User: My target is a DUF4369 domain-containing protein from Spirosoma: MRVFVVTLMITLGFYNNLFAQPEITNIDSRSIVYDASLIQLIATPEKYHGKLVQVVGYLNLEFEGDAIYLHKEDFTHSLIKNAFWVDFSEKIKKEKKMSDYSKKYVIIIGLFDMNSKGHMSLFSGELKNIIRLDHWTSGR

My starting design is an 83-residue minibinder: GLLLLDGNGNQIMALESGEAVAKEAEEYIEEFGAQAQQPSPNREEIKALVAELKRLYKEYKKTKDEEVAERMMLVMGALLSLQ

Modelled complex:
């Protein structure tokens, strides 16, 4: 019974196509993040959907209402279409005292989902698995 | 704009648009392409990264695909790490 060279042709031909190997040792640890405004997420959500975004806004934390608002006045006047539901990573929840960030301007990085509109579909989308949360102390 | 972060969250590169990424890639191709003509410990890796960056640049110019711009930024970040 002859052994076919199919395995060799698979490893040589398909290997180049199926197992394209990165030639870069550290590229997998790097992340592309879109520095965006909340206005851009409201106006052109399809451009940012499924992307990591960095945004600045007014954070409010409350039961079933964790959200980042375009401005404090949007929160004060319940303008929830100018806000996004937020979901923090376990790392952030372990590292941060979350109450320190409520009713504050913050900078966050999270995965934008234009189709997830929060509790009862009231918000303009969701920022998922937030991996950065810091106070915003000055505009640059 | 597009940001490239390292594994610790530090900013490696920030560019305003996919077109800005492509313009920066032109400069990287020229500079690292010339660098790859000289003996060095990383010569072969630099040559491979420059070749990939050229391929991505051509693809971006044809398609204007934002994900191609993302890949160009990742390759440029890898080139910087070899300096």
């Amino acid at each position: 019974m002859r052994v076919f060279v199919v395995t060799l042709m698979i490893t040589l031909g398909f290997y180049n196509n199926l197992f394209a190997q990165p030639e870069i040792t550290n590229i997998d640890s790097r992340s592309i993040v879109y520095d965006a405004s909340l206005i851009q997420l409201i106006a052109t959500p399809e451009k940012y959907h499924g992307k990591l975004v960095q945004v600045v806004g007014y954070l409010n934390l409350e039961f079933e209402g964790d959200a980042i608002y375009l401005h404090k006045e949007d929160f004060t006047h319940s303008l929830i279409k100018n806000a996004f539901w937020v979901d923090f990573s376990e790392k952030i929840k372990k590292e941060k005292k979350m109450s320190d960030y409520s009713k504050k301007y913050v900078i966050i990085i999270g995965l934008f989902d234009m189709n997830s509109k929060g509790h009862m579909s009231l918000f303009s989308g969701e920022l998922k698995n937030i991996i950065r949360l810091d106070h915003w102390t000055s505009g640059r | 704009g597009l940001l490239l972060l390292d594994g610790n969250g530090n900013q490696i590169m920030a560019l305003e648009s996919g077109e800005a990424v492509a313009k920066e890639a032109e400069e990287y191709i020229e500079e690292f392409g010339a660098q790859a003509q000289q003996p060095s410990p990383n010569r072969e890796e630099i040559k491979a990264l420059v070749a990939e960056l050229k391929r991505l640049y051509k693809e971006y110019k044809k398609t204007k695909d934002e994900e191609v711009a993302e890949r160009m930024m990742l390759v440029m970040g890898a080139l910087l790490s070899l300096q």

How does it sit?

Reply: Every structure, gain and loss described here is a computational estimate, not a measurement.

The binder's first strand pairs with a target strand: Gly1, Leu3 and Leu5 make backbone hydrogen bonds with target Asp35, Val33 and Ser31. Binder Leu2 rests against target Tyr34, while binder Leu4, Met73 and Leu74 surround target Ile32. From the binder's third helix, Glu67 and Glu70 form salt bridges with target Lys51.

User: Is binding lost on mutating the binder's leucine 2 to alanine and alanine 78 to tryptophan?

Reply: Yes, predicted binding declines sharply, and no reliable pose emerges. Alanine probably cannot cover target Tyr34 as leucine does, and tryptophan adds bulk near target Arg30. Either could be responsible.

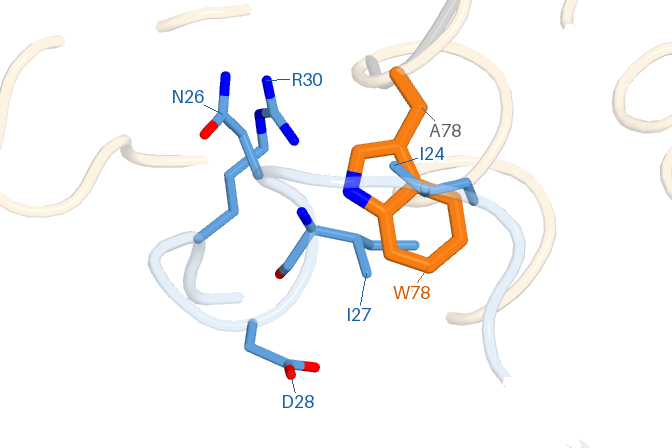
Alanine 78 to tryptophan, with the old side chain gray, the new one orange, and target residues including Ile27 and Arg30 blue. Dashes in these pictures mark polar contacts in a single prediction; the text goes by what most predictions agree on, which may be fewer bonds.

User: What do aspartate 6 to glutamate and glutamate 70 to leucine do to the strength of the complex?

Reply: They are predicted to weaken it greatly, leaving its arrangement uncertain. Binder Asp6 only grazes the target, but Glu70 hydrogen-bonds to target Tyr34 and pairs with target Lys51. Leucine can do neither, a plausible cause.

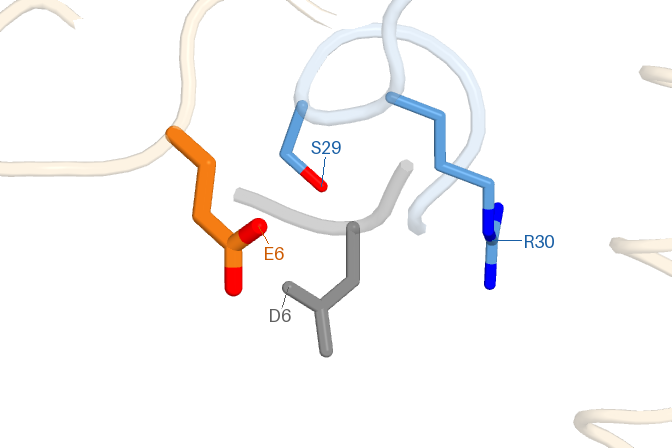
Aspartate 6 to glutamate, with target Ser29 and Arg30.

User: Should I expect glutamate 45 to methionine with leucine 74 to phenylalanine to keep, gain or lose binding?

Reply: It is expected to lose binding. Position 45 makes no lasting contact either way. The binder moves, Phe74 reaches target Arg30 as well as Ile32, and binder Gly77's backbone hydrogen-bonds to that arginine. These added contacts don't explain the loss.

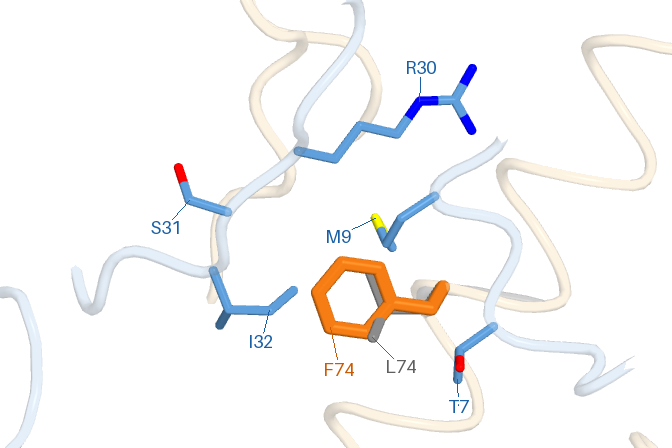
Leucine 74 to phenylalanine, with target Arg30, Ser31 and Ile32.

User: Is combining leucine 2 to methionine, alanine 48 to histidine and leucine 74 to tyrosine a downgrade?

Reply: No, it is a predicted upgrade and becomes the baseline for what follows. Met2 still covers target Tyr34, and position 48 stays off the interface. Tyr74 lies against target Arg30, Ser31 and Ile32 and hydrogen-bonds to the Ile32 backbone. Leucine and phenylalanine lack the hydroxyl for that bond, so it may be what helps, though this round doesn't isolate it. The binder also resettles, gaining Gly77's bond to target Arg30 and losing Gly7's to target Ser29.

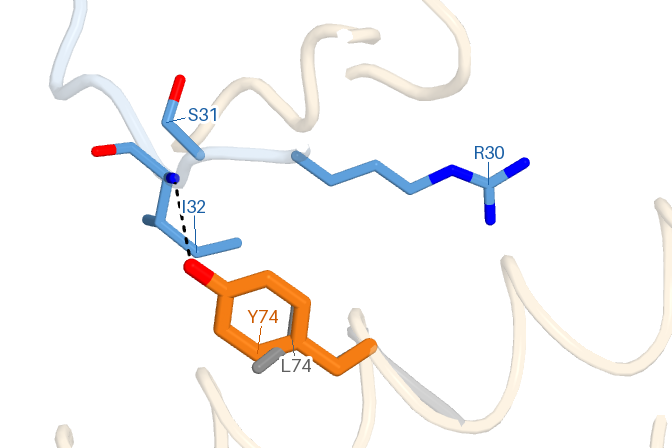
Leucine 74 to tyrosine, with target Arg30, Ser31 and Ile32.

User: Say whether leucine 4 to methionine, leucine 5 to isoleucine and serine 81 to lysine raise binding.

Reply: They don't; they lower predicted binding. The strand keeps its contacts and adds others in an altered pose. However, binder Ser81's hydrogen bond to target Arg30 gives way to a positive charge beside that arginine, which suggests repulsion.

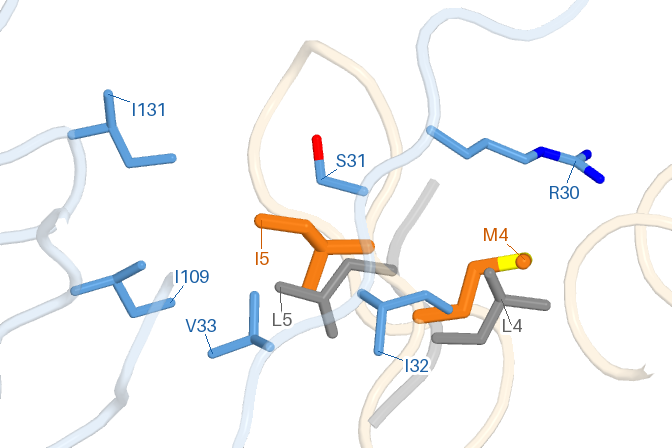
Leucine 5 to isoleucine and leucine 4 to methionine, with target Arg30 through Val33.

User: Is binding lost with leucine 3 to valine, isoleucine 12 to lysine and glutamate 67 to methionine?

Reply: Yes, computed binding falls steeply, without a dependable structure. Valine may be too short for Leu3's contacts with target Val33 and Asp35, and Lys12 may repel target Arg30, which Ile12 touches. Glu67 only brushes target Lys51 in this baseline.

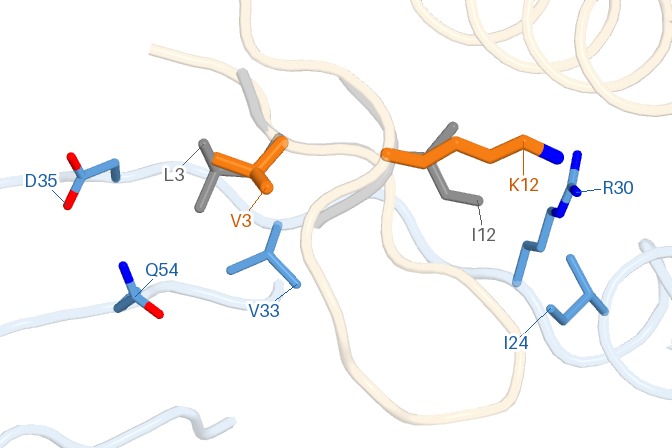
Leucine 3 to valine and isoleucine 12 to lysine, with target Arg30, Val33 and Asp35.

User: What do glutamine 35 to asparagine and glutamate 70 to phenylalanine do to the complex?

Reply: They weaken it severely in the prediction, and the binder's placement is unresolved. Binder Gln35 has no persistent contact, so suspicion falls on losing Glu70's polar bonds to target Tyr34 and Lys51.

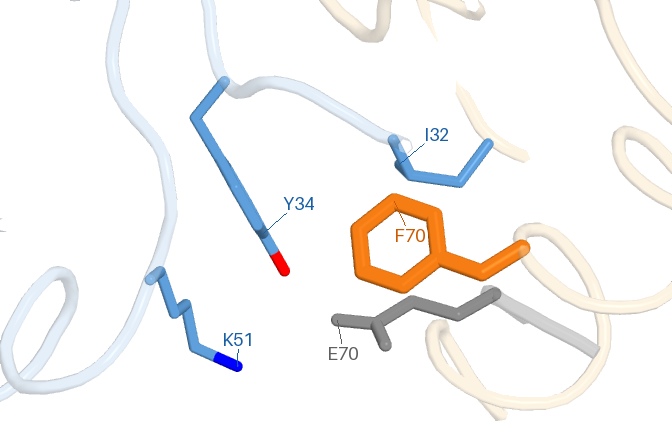
Glutamate 70 to phenylalanine, with target Ile32, Tyr34 and Lys51.

User: Is isoleucine 12 to leucine with glutamate 66 to serine likely to keep, gain or lose binding?

Reply: It is expected to gain binding, and both mutations join the baseline. The binder repositions, but Leu12 leans on target Arg30 as isoleucine does. Ser66, like glutamate, only skims target Tyr34, adding a faint touch on target Lys51. Such similar contacts leave the gain unexplained.

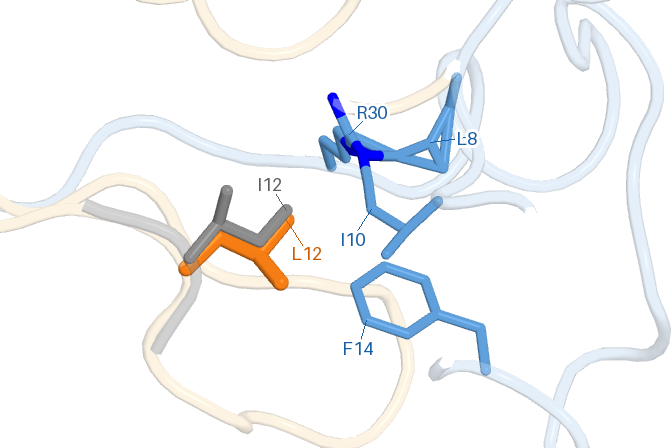
Isoleucine 12 to leucine, with target Phe14 and Arg30.

User: Should glycine 1 to asparagine with alanine 78 to tryptophan be considered a downgrade?

Reply: Yes, a predicted downgrade. Asn1 keeps the backbone bond to target Asp35, and Trp78 presses against target Ile27, which alanine hardly reaches. The binder moves, perhaps to accommodate the ring, but the contacts show no clear cause.

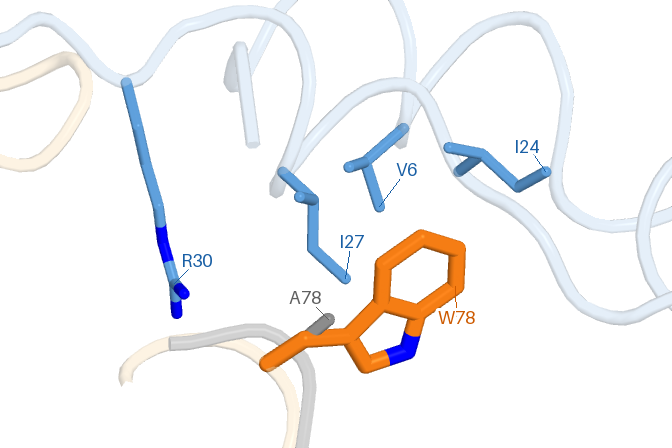
Alanine 78 to tryptophan, with target Ile24, Ile27 and Arg30.

User: Say whether glycine 1 to lysine, leucine 5 to glutamine and leucine 82 to alanine raise binding.

Reply: They don't; modelled binding drops. Strand pairing survives a change of pose, and position 82 remains off the interface. Polar Gln5 may suit the hydrophobic target Val33 less well than leucine, although both touch it.

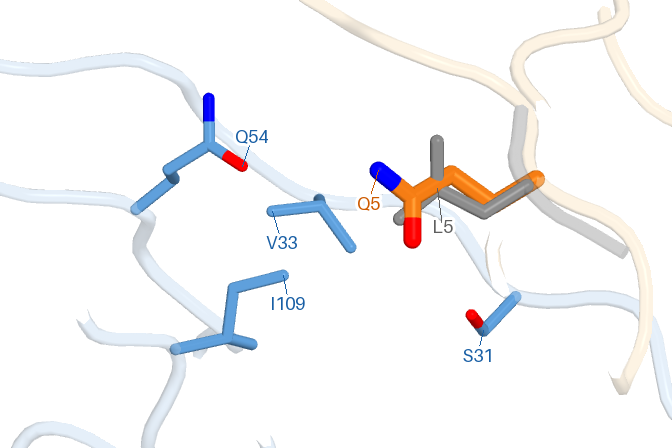
Leucine 5 to glutamine, with target Ser31 and Val33.

User: Is binding lost with leucine 3 to methionine, aspartate 6 to alanine and serine 66 to asparagine?

Reply: Yes, predicted binding declines heavily, with no trustworthy pose. Methionine may fit target Val33 and Asp35 less well than leucine. Binder Asp6 and Ser66 make only glancing contacts, though the aspartate might shape its own loop.

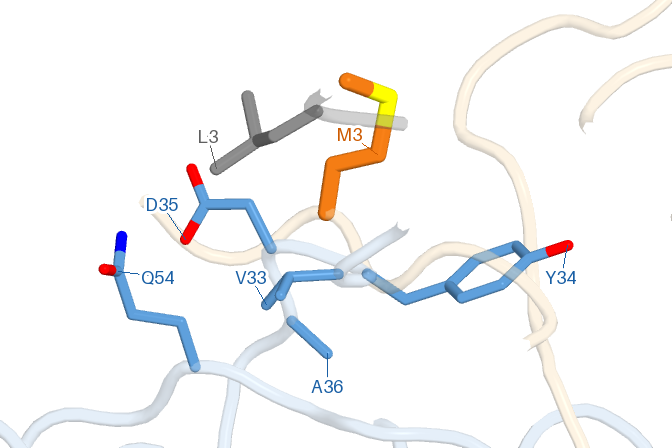
Leucine 3 to methionine, with target Val33, Asp35 and Gln54.

User: What do methionine 2 to leucine, aspartate 6 to glutamate and glutamate 45 to arginine do to the complex?

Reply: They are computed to weaken it greatly, leaving no credible geometry. Leu2 contacts target Tyr34 in the starting design, and binder Asp6 and Glu45 scarcely meet the target, so contacts explain little.

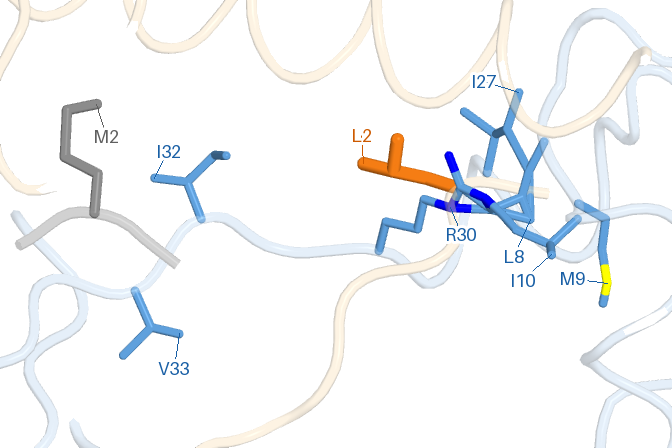
Methionine 2 to leucine, with target Ile32 and Val33.

User: Would asparagine 8 to alanine, glutamate 45 to aspartate and methionine 73 to valine keep, gain or lose binding?

Reply: A large loss is expected. Positions 8 and 45 make little or no contact. Val73 still touches target Ile32, and binder Met2 joins it as the pose changes, but Leu4 leaves that isoleucine and Tyr74 leaves target Ser31. The shorter valine may unsettle this cluster.

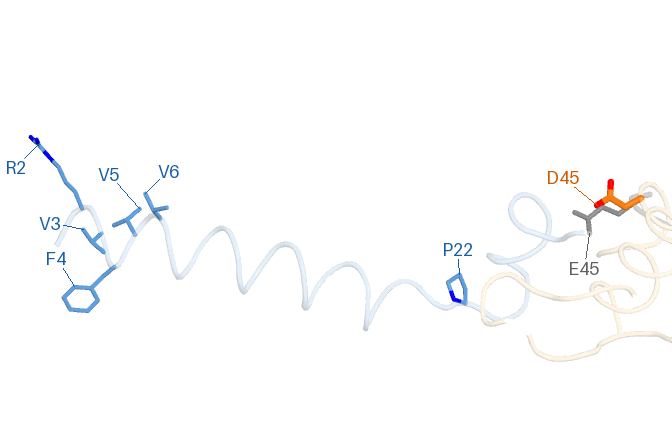
Glutamate 45 to aspartate, with target Phe4 and Pro22.

User: Are leucine 4 to histidine, aspartate 6 to asparagine and serine 81 to lysine together a downgrade?

Reply: Yes, a major predicted downgrade, with no convincing placement. Histidine brings polarity where Leu4 meets target Ile32, the binder's loop loses a charge, and Lys81 may repel target Arg30. Any could contribute.

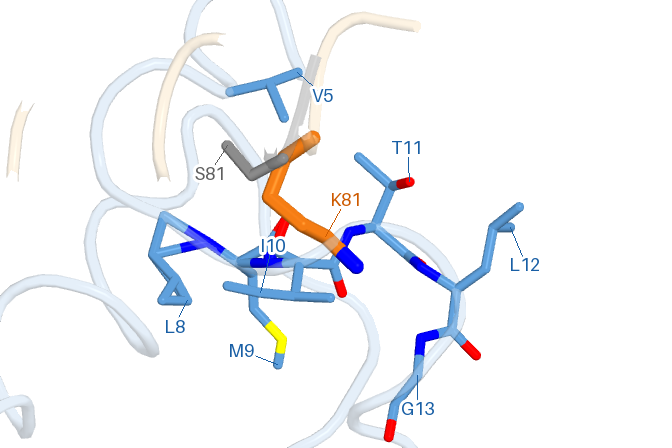
Serine 81 to lysine, with target Leu8 through Gly13.

User: Say whether leucine 49 to isoleucine, tyrosine 74 to tryptophan and leucine 82 to asparagine raise binding.

Reply: They don't; predicted binding is far lower. Positions 49 and 82 stay off the interface. As the binder moves, Trp74 retains only target Arg30, losing tyrosine's other contacts and hydrogen bond, and binder Gly77's bond also disappears. The larger ring probably fits poorly.

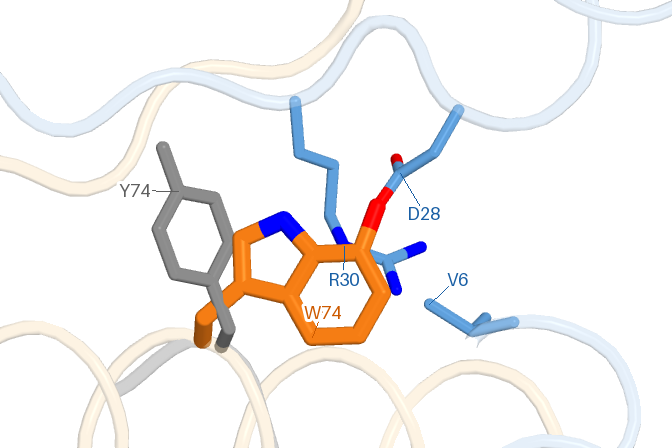
Tyrosine 74 to tryptophan, with target Asp28 and Arg30.

User: Is binding lost with leucine 3 to phenylalanine and tyrosine 74 to leucine?

Reply: Yes, modelled binding declines. In an adjusted pose, Phe3 keeps target Val33 but trades target Asp35 for Gln54 and Ile109. Leu74 touches only target Ile32, without the hydrogen bond, again suggesting that tyrosine matters.

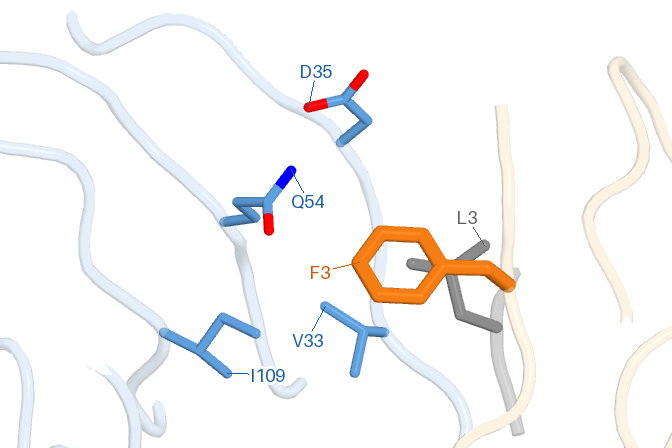
Leucine 3 to phenylalanine, with target Val33, Asp35, Gln54 and Ile109.

User: Which design comes out best overall?

Reply: The predicted best carries leucine 2 to methionine, isoleucine 12 to leucine, alanine 48 to histidine, glutamate 66 to serine and leucine 74 to tyrosine: GMLLLDGNGNQLMALESGEAVAKEAEEYIEEFGAQAQQPSPNREEIKHLVAELKRLYKEYKKTKDSEVAERMMYVMGALLSLQ

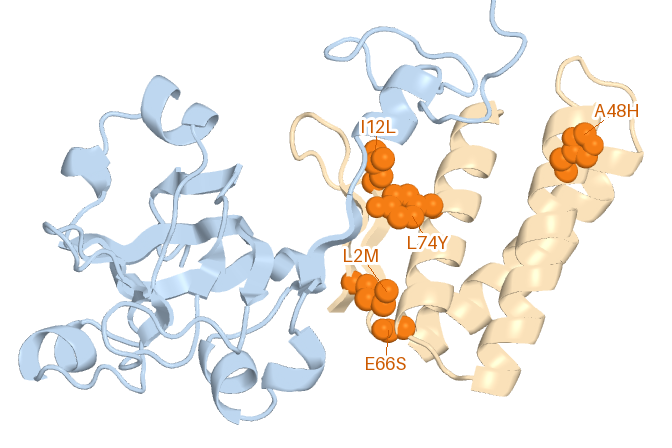
The final complex, with the target pale blue, the binder pale orange and the mutated side chains as orange spheres.

User: What does this target want from a binder?

Reply: The predictions favor a strand paired with target Ser31 to Asp35, carrying hydrophobic side chains: Met2 against target Tyr34, Leu3 and Leu5 against target Val33, and Leu4 against target Ile32. On the binder's helix, they favor glutamate at 70 for target Tyr34 and Lys51, methionine at 73 for target Ile32, and tyrosine at 74, whose ring covers the target strand while its hydroxyl reaches the backbone. Binder Leu12 and the Gly77 backbone hold target Arg30.

They disfavor hydrophobic replacements at binder position 70, tryptophan at 74 or 78, shorter or polar side chains in the hydrophobic contacts, and lysine near target Arg30. Every variant replacing binder Asp6 also fares much worse, despite its marginal contact. Since each round combines mutations, these preferences remain inferences.